Designing a minibinder against a Mycoplasmopsis bovis NusA protein

The target is the NusA N-terminal domain-containing protein of Mycoplasmopsis bovis, or possibly one domain of it.

Target sequence: MSVKMSDELMNTPKVWYEIIKGYNEKEKIDFSILASIFSEEVTRIVQKNIDPEANIVFEIDEDNKEVHVYNTEAIVVEDSEFESVSDAEKVSLMLYNVPLSAAKKVKSDAQIDDLIKIEVDLLALSKSSNPVVQKNT

Starting minibinder: MSTLISYFEEFFEIYFEERGGDFDFSDFLEFDEDEEISPPRYFVRVIILMMLEIAAIVRENKGNDEAIEEALEELVEKFRNRLKRLQ

Backbone model:
Amino acid sequence: MSVKMSDELMNTPKVWYEIIKGYNEKEKIDFSILASIFSEEVTRIVQKNIDPEANIVFEIDEDNKEVHVYNTEAIVVEDSEFESVSDAEKVSLMLYNVPLSAAKKVKSDAQIDDLIKIEVDLLALSKSSNPVVQKNT
Amino acid sequence: MSTLISYFEEFFEIYFEERGGDFDFSDFLEFDEDEEISPPRYFVRVIILMMLEIAAIVRENKGNDEAIEEALEELVEKFRNRLKRLQ
């Protein structure tokens, strides 16, 4: 009957593209306008519940039929901030923090407390992995 | 990308049969209502919450496709029944 659904979630950028494209076709609302609305609504949710300085952007990649989701204001932190937390907490932290070692792969002169643009997985906010802002967990 | 998208296509059909964003989903979503919301923004919020529900179902039932499909069918039917109560 179906392709494995966990495999579909591993290709999230293509899922986002298809969802937004479906709405574009049903309502005839411009694709880029819809992406902007998604960006605004998700930013509001993340700012209210997780990081008041987050800025979430849905970027369209027409050539690959993907929509990539970034936090453009993620904060570079020491790798040790990720060592004392559970795997579920690491997924939540990656919405707004970037370990220095990973940040240097994107920007070789990255330093602690720099703001950096990272791709994020918003589906990590699902209720089974409900995020804990900062170190409350 | 067929199975998750097919559930969203059914969701879109249900939503658009009721003429788009005029439909009140507040009880279904239990989301923050203290701001002025245009119909496109409201529907985008619905899509985001449905994505999160679907992801939770898939991740909690990892490896059990029958349980996932059953839960997703229940989610769509819950949404459809919600629309009927607004009549």

All the structures and binding outcomes here come from computation, and none from measurement.

Binder Phe16, in helix 1, rests against target Tyr23, Lys26 and Glu27, while binder Phe31, in a loop, lies on target Ile45. Could F16I with F31D weaken the interaction?

Prediction: Unlikely; it should stay similar, leaving the starting design as the incumbent. Ile16 lets go of Tyr23, and Asp31 only grazes target Lys48. The binder shifts: its Asp32 loses a salt bridge to Lys48, while its Ser2, Leu4 and Phe12 gain contacts that may offset the losses.

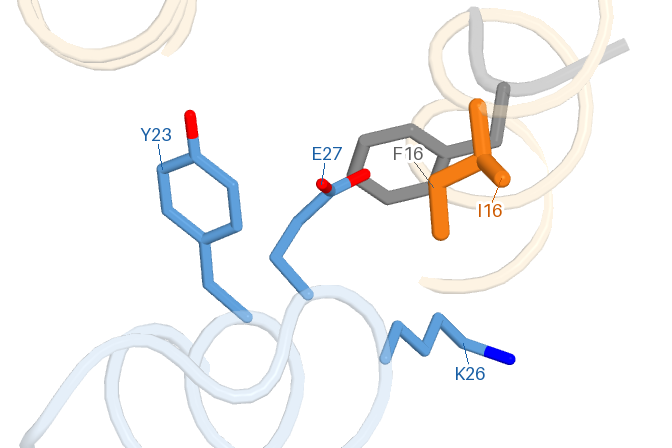
F16I, with the old side chain gray, the new one orange, and target Tyr23, Lys26 and Glu27 blue. Only one of the repeated predictions is pictured each time, with dashes for its possible hydrogen bonds; some don't hold up in repeat predictions, and the text doesn't count them.

The binder's N-terminal Met1 touches target Asn11 and Val15. Its Arg41, in helix 2, meets target Ile37 and forms a salt bridge with Glu41, but sits near the target's positive Arg44. Does M1P with R41H hurt binding?

Prediction: No, it should help, and this variant becomes the incumbent. Pro1 makes no lasting contact, while His41 keeps Ile37 and Glu41 and hydrogen-bonds to target Glu40. Relief of charge repulsion is a plausible reason, though neither mutation is tested alone.

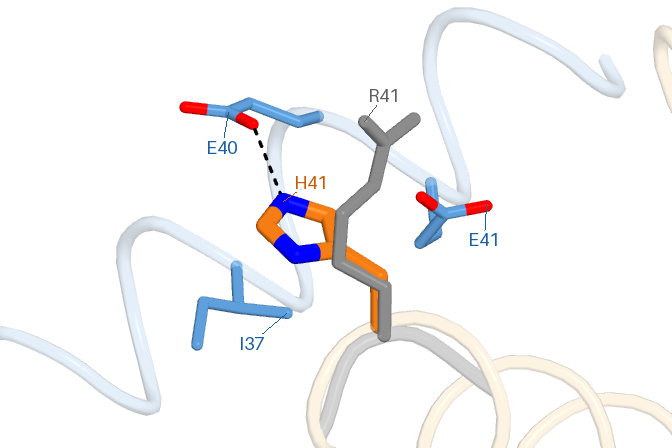
R41H beside target Ile37, Glu40 and Glu41.

Binder Leu52, in helix 2, nestles against target Leu123, Leu125 and Ser126. Would you classify L52M as affinity-enhancing, affinity-reducing or neutral?

Prediction: Neutral, so the incumbent stays. Met52 only brushes the target around Leu122, Leu123 and Leu125, while binder Leu49 gains target Val132, perhaps compensating for the looser fit.

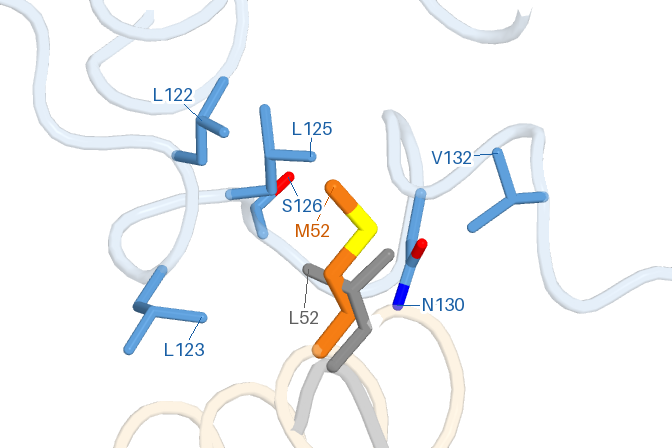
L52M among target Leu122, Leu123, Leu125, Ser126, Asn130 and Val132.

Binder His41 hydrogen-bonds to target Glu40, and binder Leu52 occupies that same leucine-rich patch. Could H41R with L52F weaken the interaction?

Prediction: Yes, it likely does, and neither is kept. Arg41 forms salt bridges with target Glu40 and Glu41 but again approaches Arg44. Phe52 keeps target Leu123 and trades Leu125 and Ser126 for Leu122 and Val133. Renewed repulsion or the bulky ring may outweigh the salt bridges.

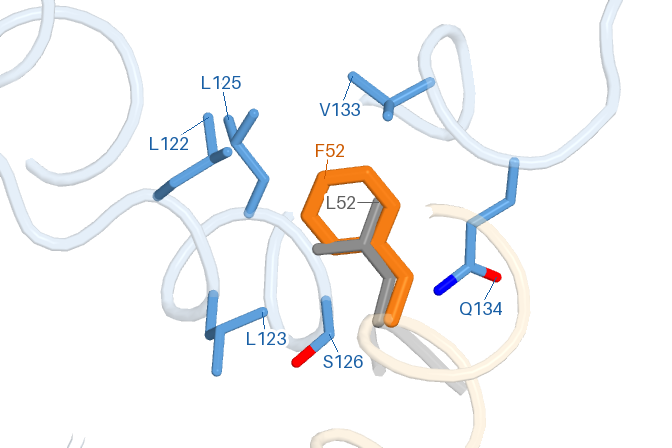
L52F with target Leu122, Leu123, Leu125, Ser126 and Val133.

Binder Arg59, in helix 2, forms a salt bridge with target Asp121 and hydrogen-bonds to Ser126 and the Leu123 backbone. Does R59M hurt binding?

Prediction: No, modelled binding is essentially unchanged, and Arg59 stays. Met59 gives up those polar links, but both it and binder Ala55 now touch target Leu9. Hydrophobic contact may repay the loss, since polar links must compete with water.

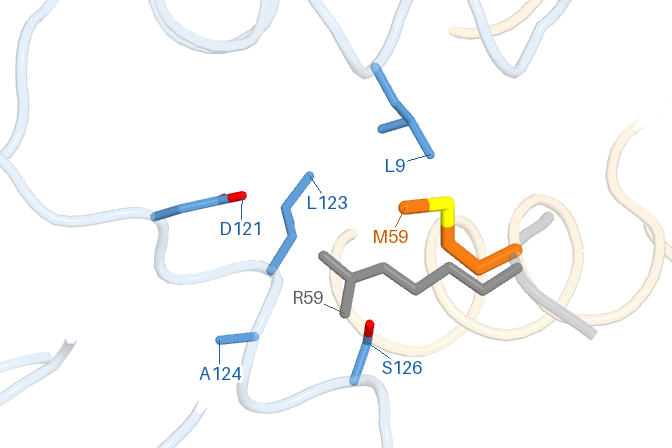
R59M with target Leu9, Asp121, Leu123 and Ser126.

Binder Phe12, in helix 1, covers target Ile19, Gly22 and Lys26, and binder Ala55, in helix 2, touches target Leu123. Is F12H with A55H affinity-enhancing, affinity-reducing or neutral?

Prediction: Affinity-reducing, so both are dropped. His12 leaves Ile19 and hydrogen-bonds to target Glu27, while His55 stays on Leu123. Binder Leu4 and Tyr7 lose target Glu8 and Met5, respectively. Polar rings may suit these hydrophobic sites poorly, though either mutation could be responsible.

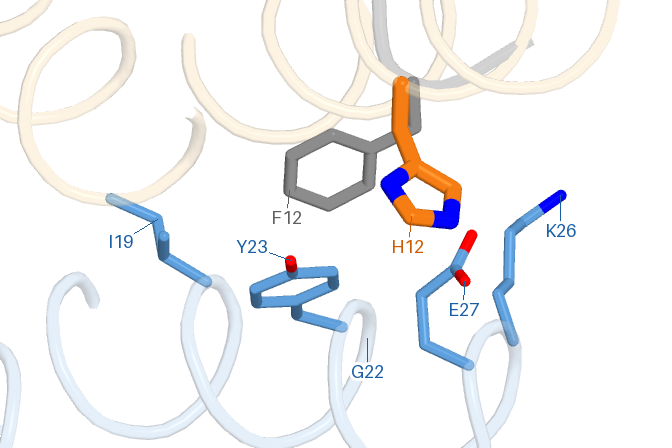
F12H beside target Ile19, Gly22, Tyr23, Lys26 and Glu27.

Binder Tyr7, in helix 1, leans on target Met5, and binder Pro40, in helix 2, on target Ile29. Could Y7M with P40F weaken the interaction?

Prediction: Yes, it likely weakens it, and the incumbent stands. Met7 scarcely reaches Met5, while Phe40 keeps Ile29 and adds target Glu27. The cost may lie in losing the tyrosine ring or a proline that suits the beginning of a helix.

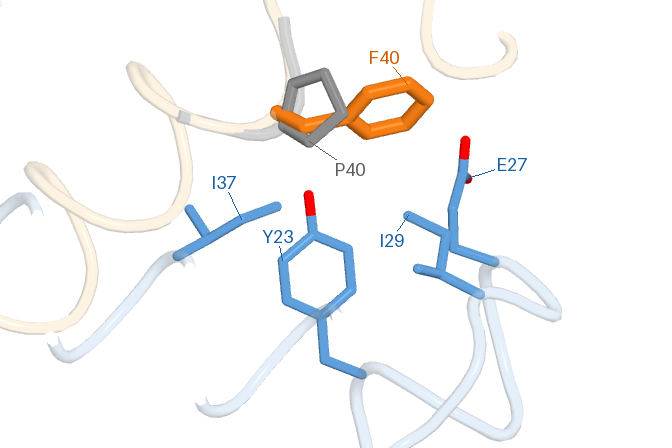
P40F near target Tyr23, Glu27, Ile29 and Ile37.

Along helix 1, binder Tyr7 contacts target Met5, whereas binder Glu13 only skims target Lys26. Does Y7H with E13K hurt binding?

Prediction: Yes, it is expected to, and neither is retained. His7 has no stable target contact, Lys13 still skims Lys26, and binder Leu4 loses target Val15 and its backbone hydrogen bond to target Glu8. Poorer packing and neighboring positive charges could each contribute.

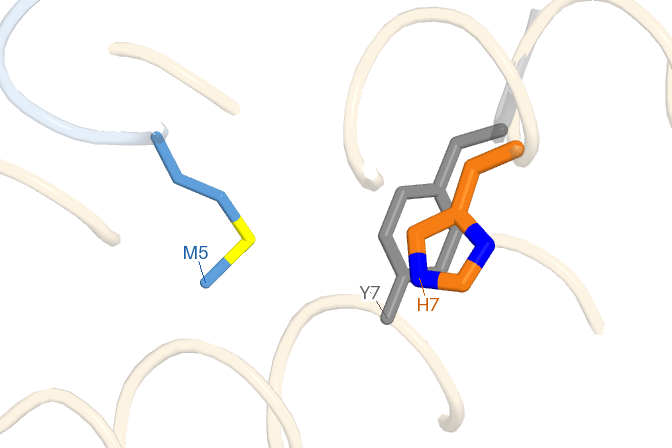
Y7H beside target Met5.

Binder Phe28, in a loop, has no consistent target partner. Binder Arg45, in helix 2, forms a salt bridge with target Glu41, close to target Arg44. How would you classify F28S with R45G: affinity-enhancing, affinity-reducing or neutral?

Prediction: Affinity-reducing, so the pair is discarded. Neither new residue holds on to the target. The lost salt bridge may matter, but so may the binder's own fold, because glycine tends to destabilize helices.

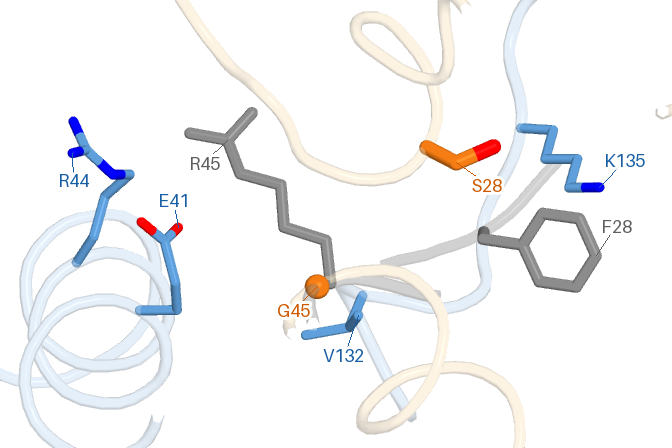
R45G and F28S with target Glu41, Arg44, Val132 and Lys135.

Binder Ile47, in helix 2, sits against target Tyr23 and Phe38. Could I47L weaken the interaction?

Prediction: Unlikely; it should strengthen it, and Leu47 joins the incumbent. It keeps Phe38 and here touches target Ile19 in place of Tyr23. Leucine is the same size but branches farther from the backbone, which probably suits both the helix and this hydrophobic surface.

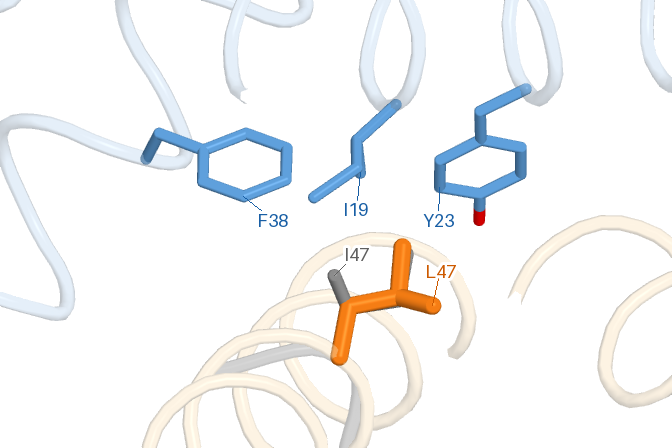
I47L with target Ile19, Tyr23 and Phe38.

In this incumbent, binder Leu52 touches target Leu123, Leu125 and Val132. Does L52M hurt binding here?

Prediction: Yes, it hurts modelled binding, so leucine stays. Met52 settles on target Leu122 alone, and neighboring binder Met51 exchanges target Val15 for Ile19. Methionine seems to fit loosely in both settings, and whether the surrounding contacts compensate may depend on the rest of the design.

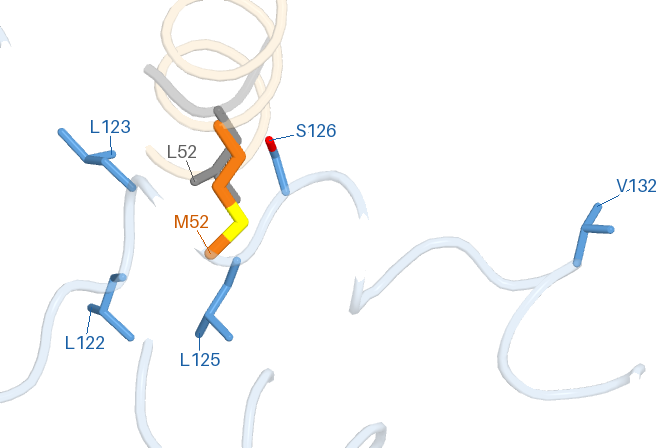
L52M beside target Leu122, Leu123, Leu125, Ser126 and Val132.

Binder Phe12 now spans target Ile19, Gly22, Tyr23 and Lys26. Is F12L affinity-enhancing, affinity-reducing or neutral?

Prediction: Affinity-reducing, and Phe12 remains. Leu12 reaches only Gly22, and binder Leu47 loses Ile19. Glycine leaves a hollow on the target helix that a broad, nonpolar ring probably covers better, which also fits the histidine variant.

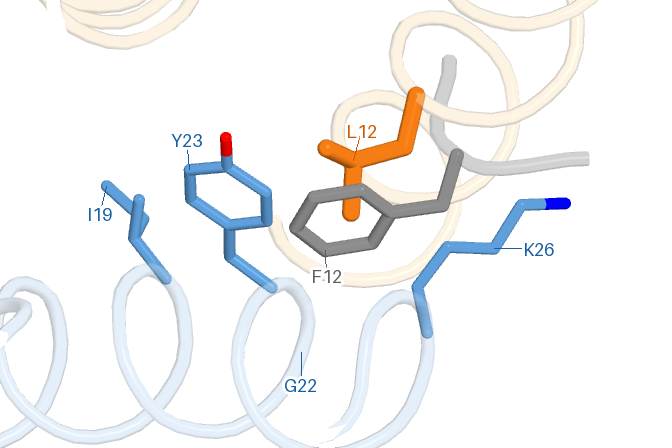
F12L with target Ile19, Gly22, Tyr23 and Lys26.

Binder Asp32, in a loop, forms a salt bridge with target Lys48, and binder Ile68, in helix 3, touches target Ser2. Could D32E with I68M weaken the interaction?

Prediction: Yes, it likely does, so neither carries forward. Glu32 preserves the salt bridge, while Met68 makes only glancing contact with target Ser6. Looser helix 3 packing is one possible cause, and the longer, more flexible acid is another.

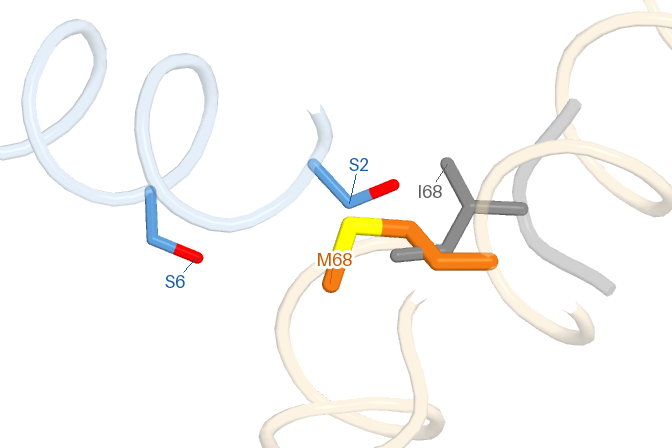
I68M near target Ser2 and Ser6.

Binder Phe8, in helix 1, presses against target Ile19. Does F8W hurt binding?

Prediction: Yes, computed binding suffers, and Phe8 is retained. Trp8 still meets Ile19, but binder Tyr7 loses target Met5 and binder Asp32 loses its salt bridge to target Lys48. Despite some gains elsewhere, the larger ring may nudge the interface out of register.

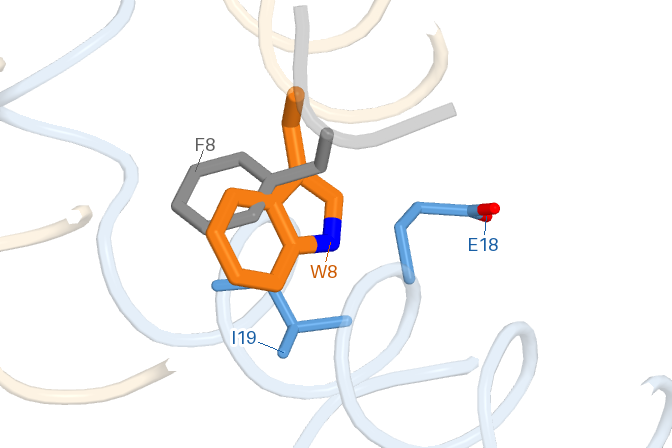
F8W beside target Glu18 and Ile19.

Binder Leu4, in helix 1, touches target Met5, Glu8, Leu9 and Val15, and binder Leu72, in helix 3, also meets Met5. Would you call L4V with L72V affinity-enhancing, affinity-reducing or neutral?

Prediction: Affinity-enhancing, and both enter the incumbent. The valines keep those partners except Val15. Binder Ile5 gains a backbone hydrogen bond to Glu8, and binder Asp65 moves from target Ser2 to Lys4. Together, the shorter side chains may let the target's N-terminal segment settle closer.

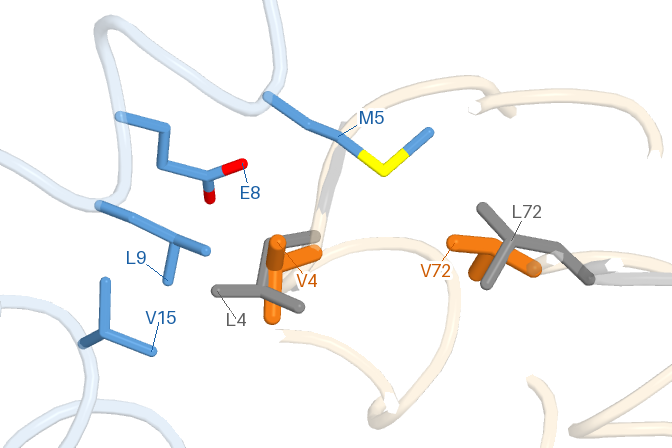
L4V and L72V with target Met5, Glu8, Leu9 and Val15.

Binder Asp65, in helix 3, now forms a salt bridge with target Lys4. Could D65E weaken the interaction?

Prediction: Unlikely; it should stay similar, and Asp65 remains. Glu65 still touches Lys4 but replaces the salt bridge with hydrogen bonds to target Ser6 and the backbone of Met5 and Ser6, apparently an even trade.

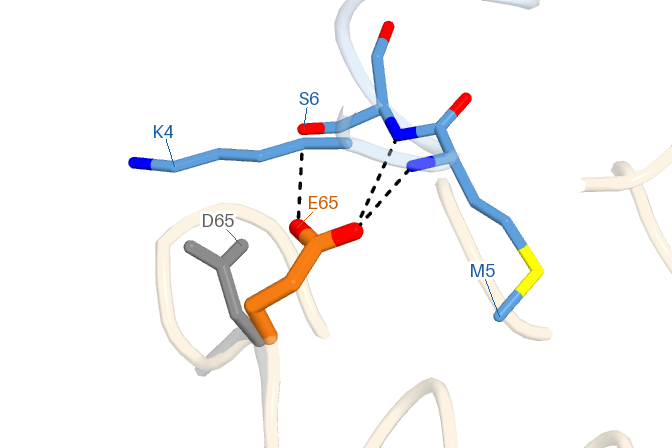
D65E beside target Lys4, Met5 and Ser6.

Binder Ser2, in the loop before helix 1, lightly brushes target Val3 and Met5. Does S2N hurt binding?

Prediction: No, it is expected to help, and the mutation is kept. Asn2 merely grazes Met5, while binder Leu47 regains target Tyr23. The contacts do not clearly explain the gain.

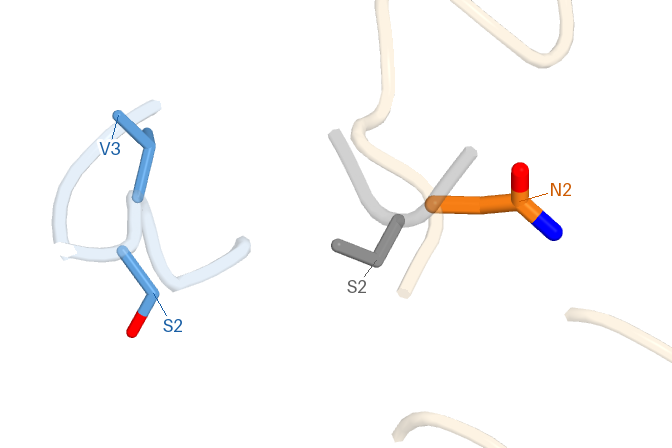
S2N near target Ser2 and Val3.

The best design overall carries M1P, S2N, L4V, R41H, I47L and L72V. It is predicted to bind far better than the starting design, through a confidently modelled interface.

Final sequence: PNTVISYFEEFFEIYFEERGGDFDFSDFLEFDEDEEISPPHYFVRVLILMMLEIAAIVRENKGNDEAIEEAVEELVEKFRNRLKRLQ

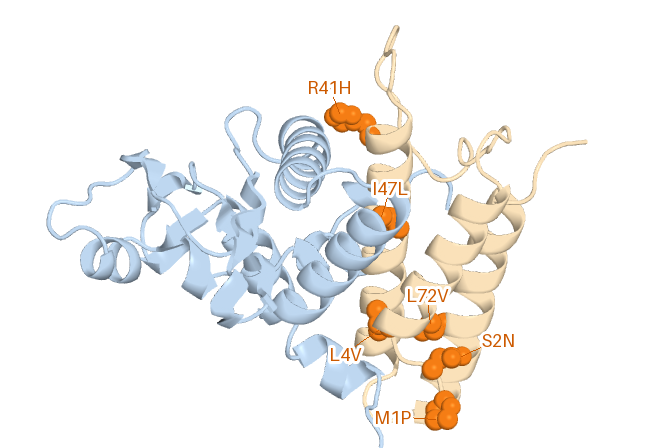
The final complex, with the target pale blue, the binder pale orange and side chains that differ from the start as orange spheres.

What, then, does this target want? The predictions favor a closely fitted hydrophobic face. On binder helix 1, that means phenylalanine at positions 8 and 12, against the target helix bearing Ile19. On helix 2, it means leucine at 47 against target Phe38 and at 52 against target Leu123 and Leu125, supported by binder Val44, Ile48 and Met51, which are never varied. Around target Met5, the predictions favor the binder's Val4 and Val72 as a pair, with Tyr7 retained.

At the polar rim, the favored design offers backbone hydrogen bonds to target Glu8, His41 to target Glu40, Arg45 to target Glu41, and acidic loop residues to target Arg44 and Lys48. The salt bridges from binder positions 59 and 65 appear exchangeable for other contacts.

The predictions argue against tryptophan at binder position 8, leucine at 12 and, in at least one setting, methionine at 52. Less certainly, because these mutations come in pairs, they discourage arginine at 41, glycine at 45 and histidine at the packing positions 7, 12 and 55.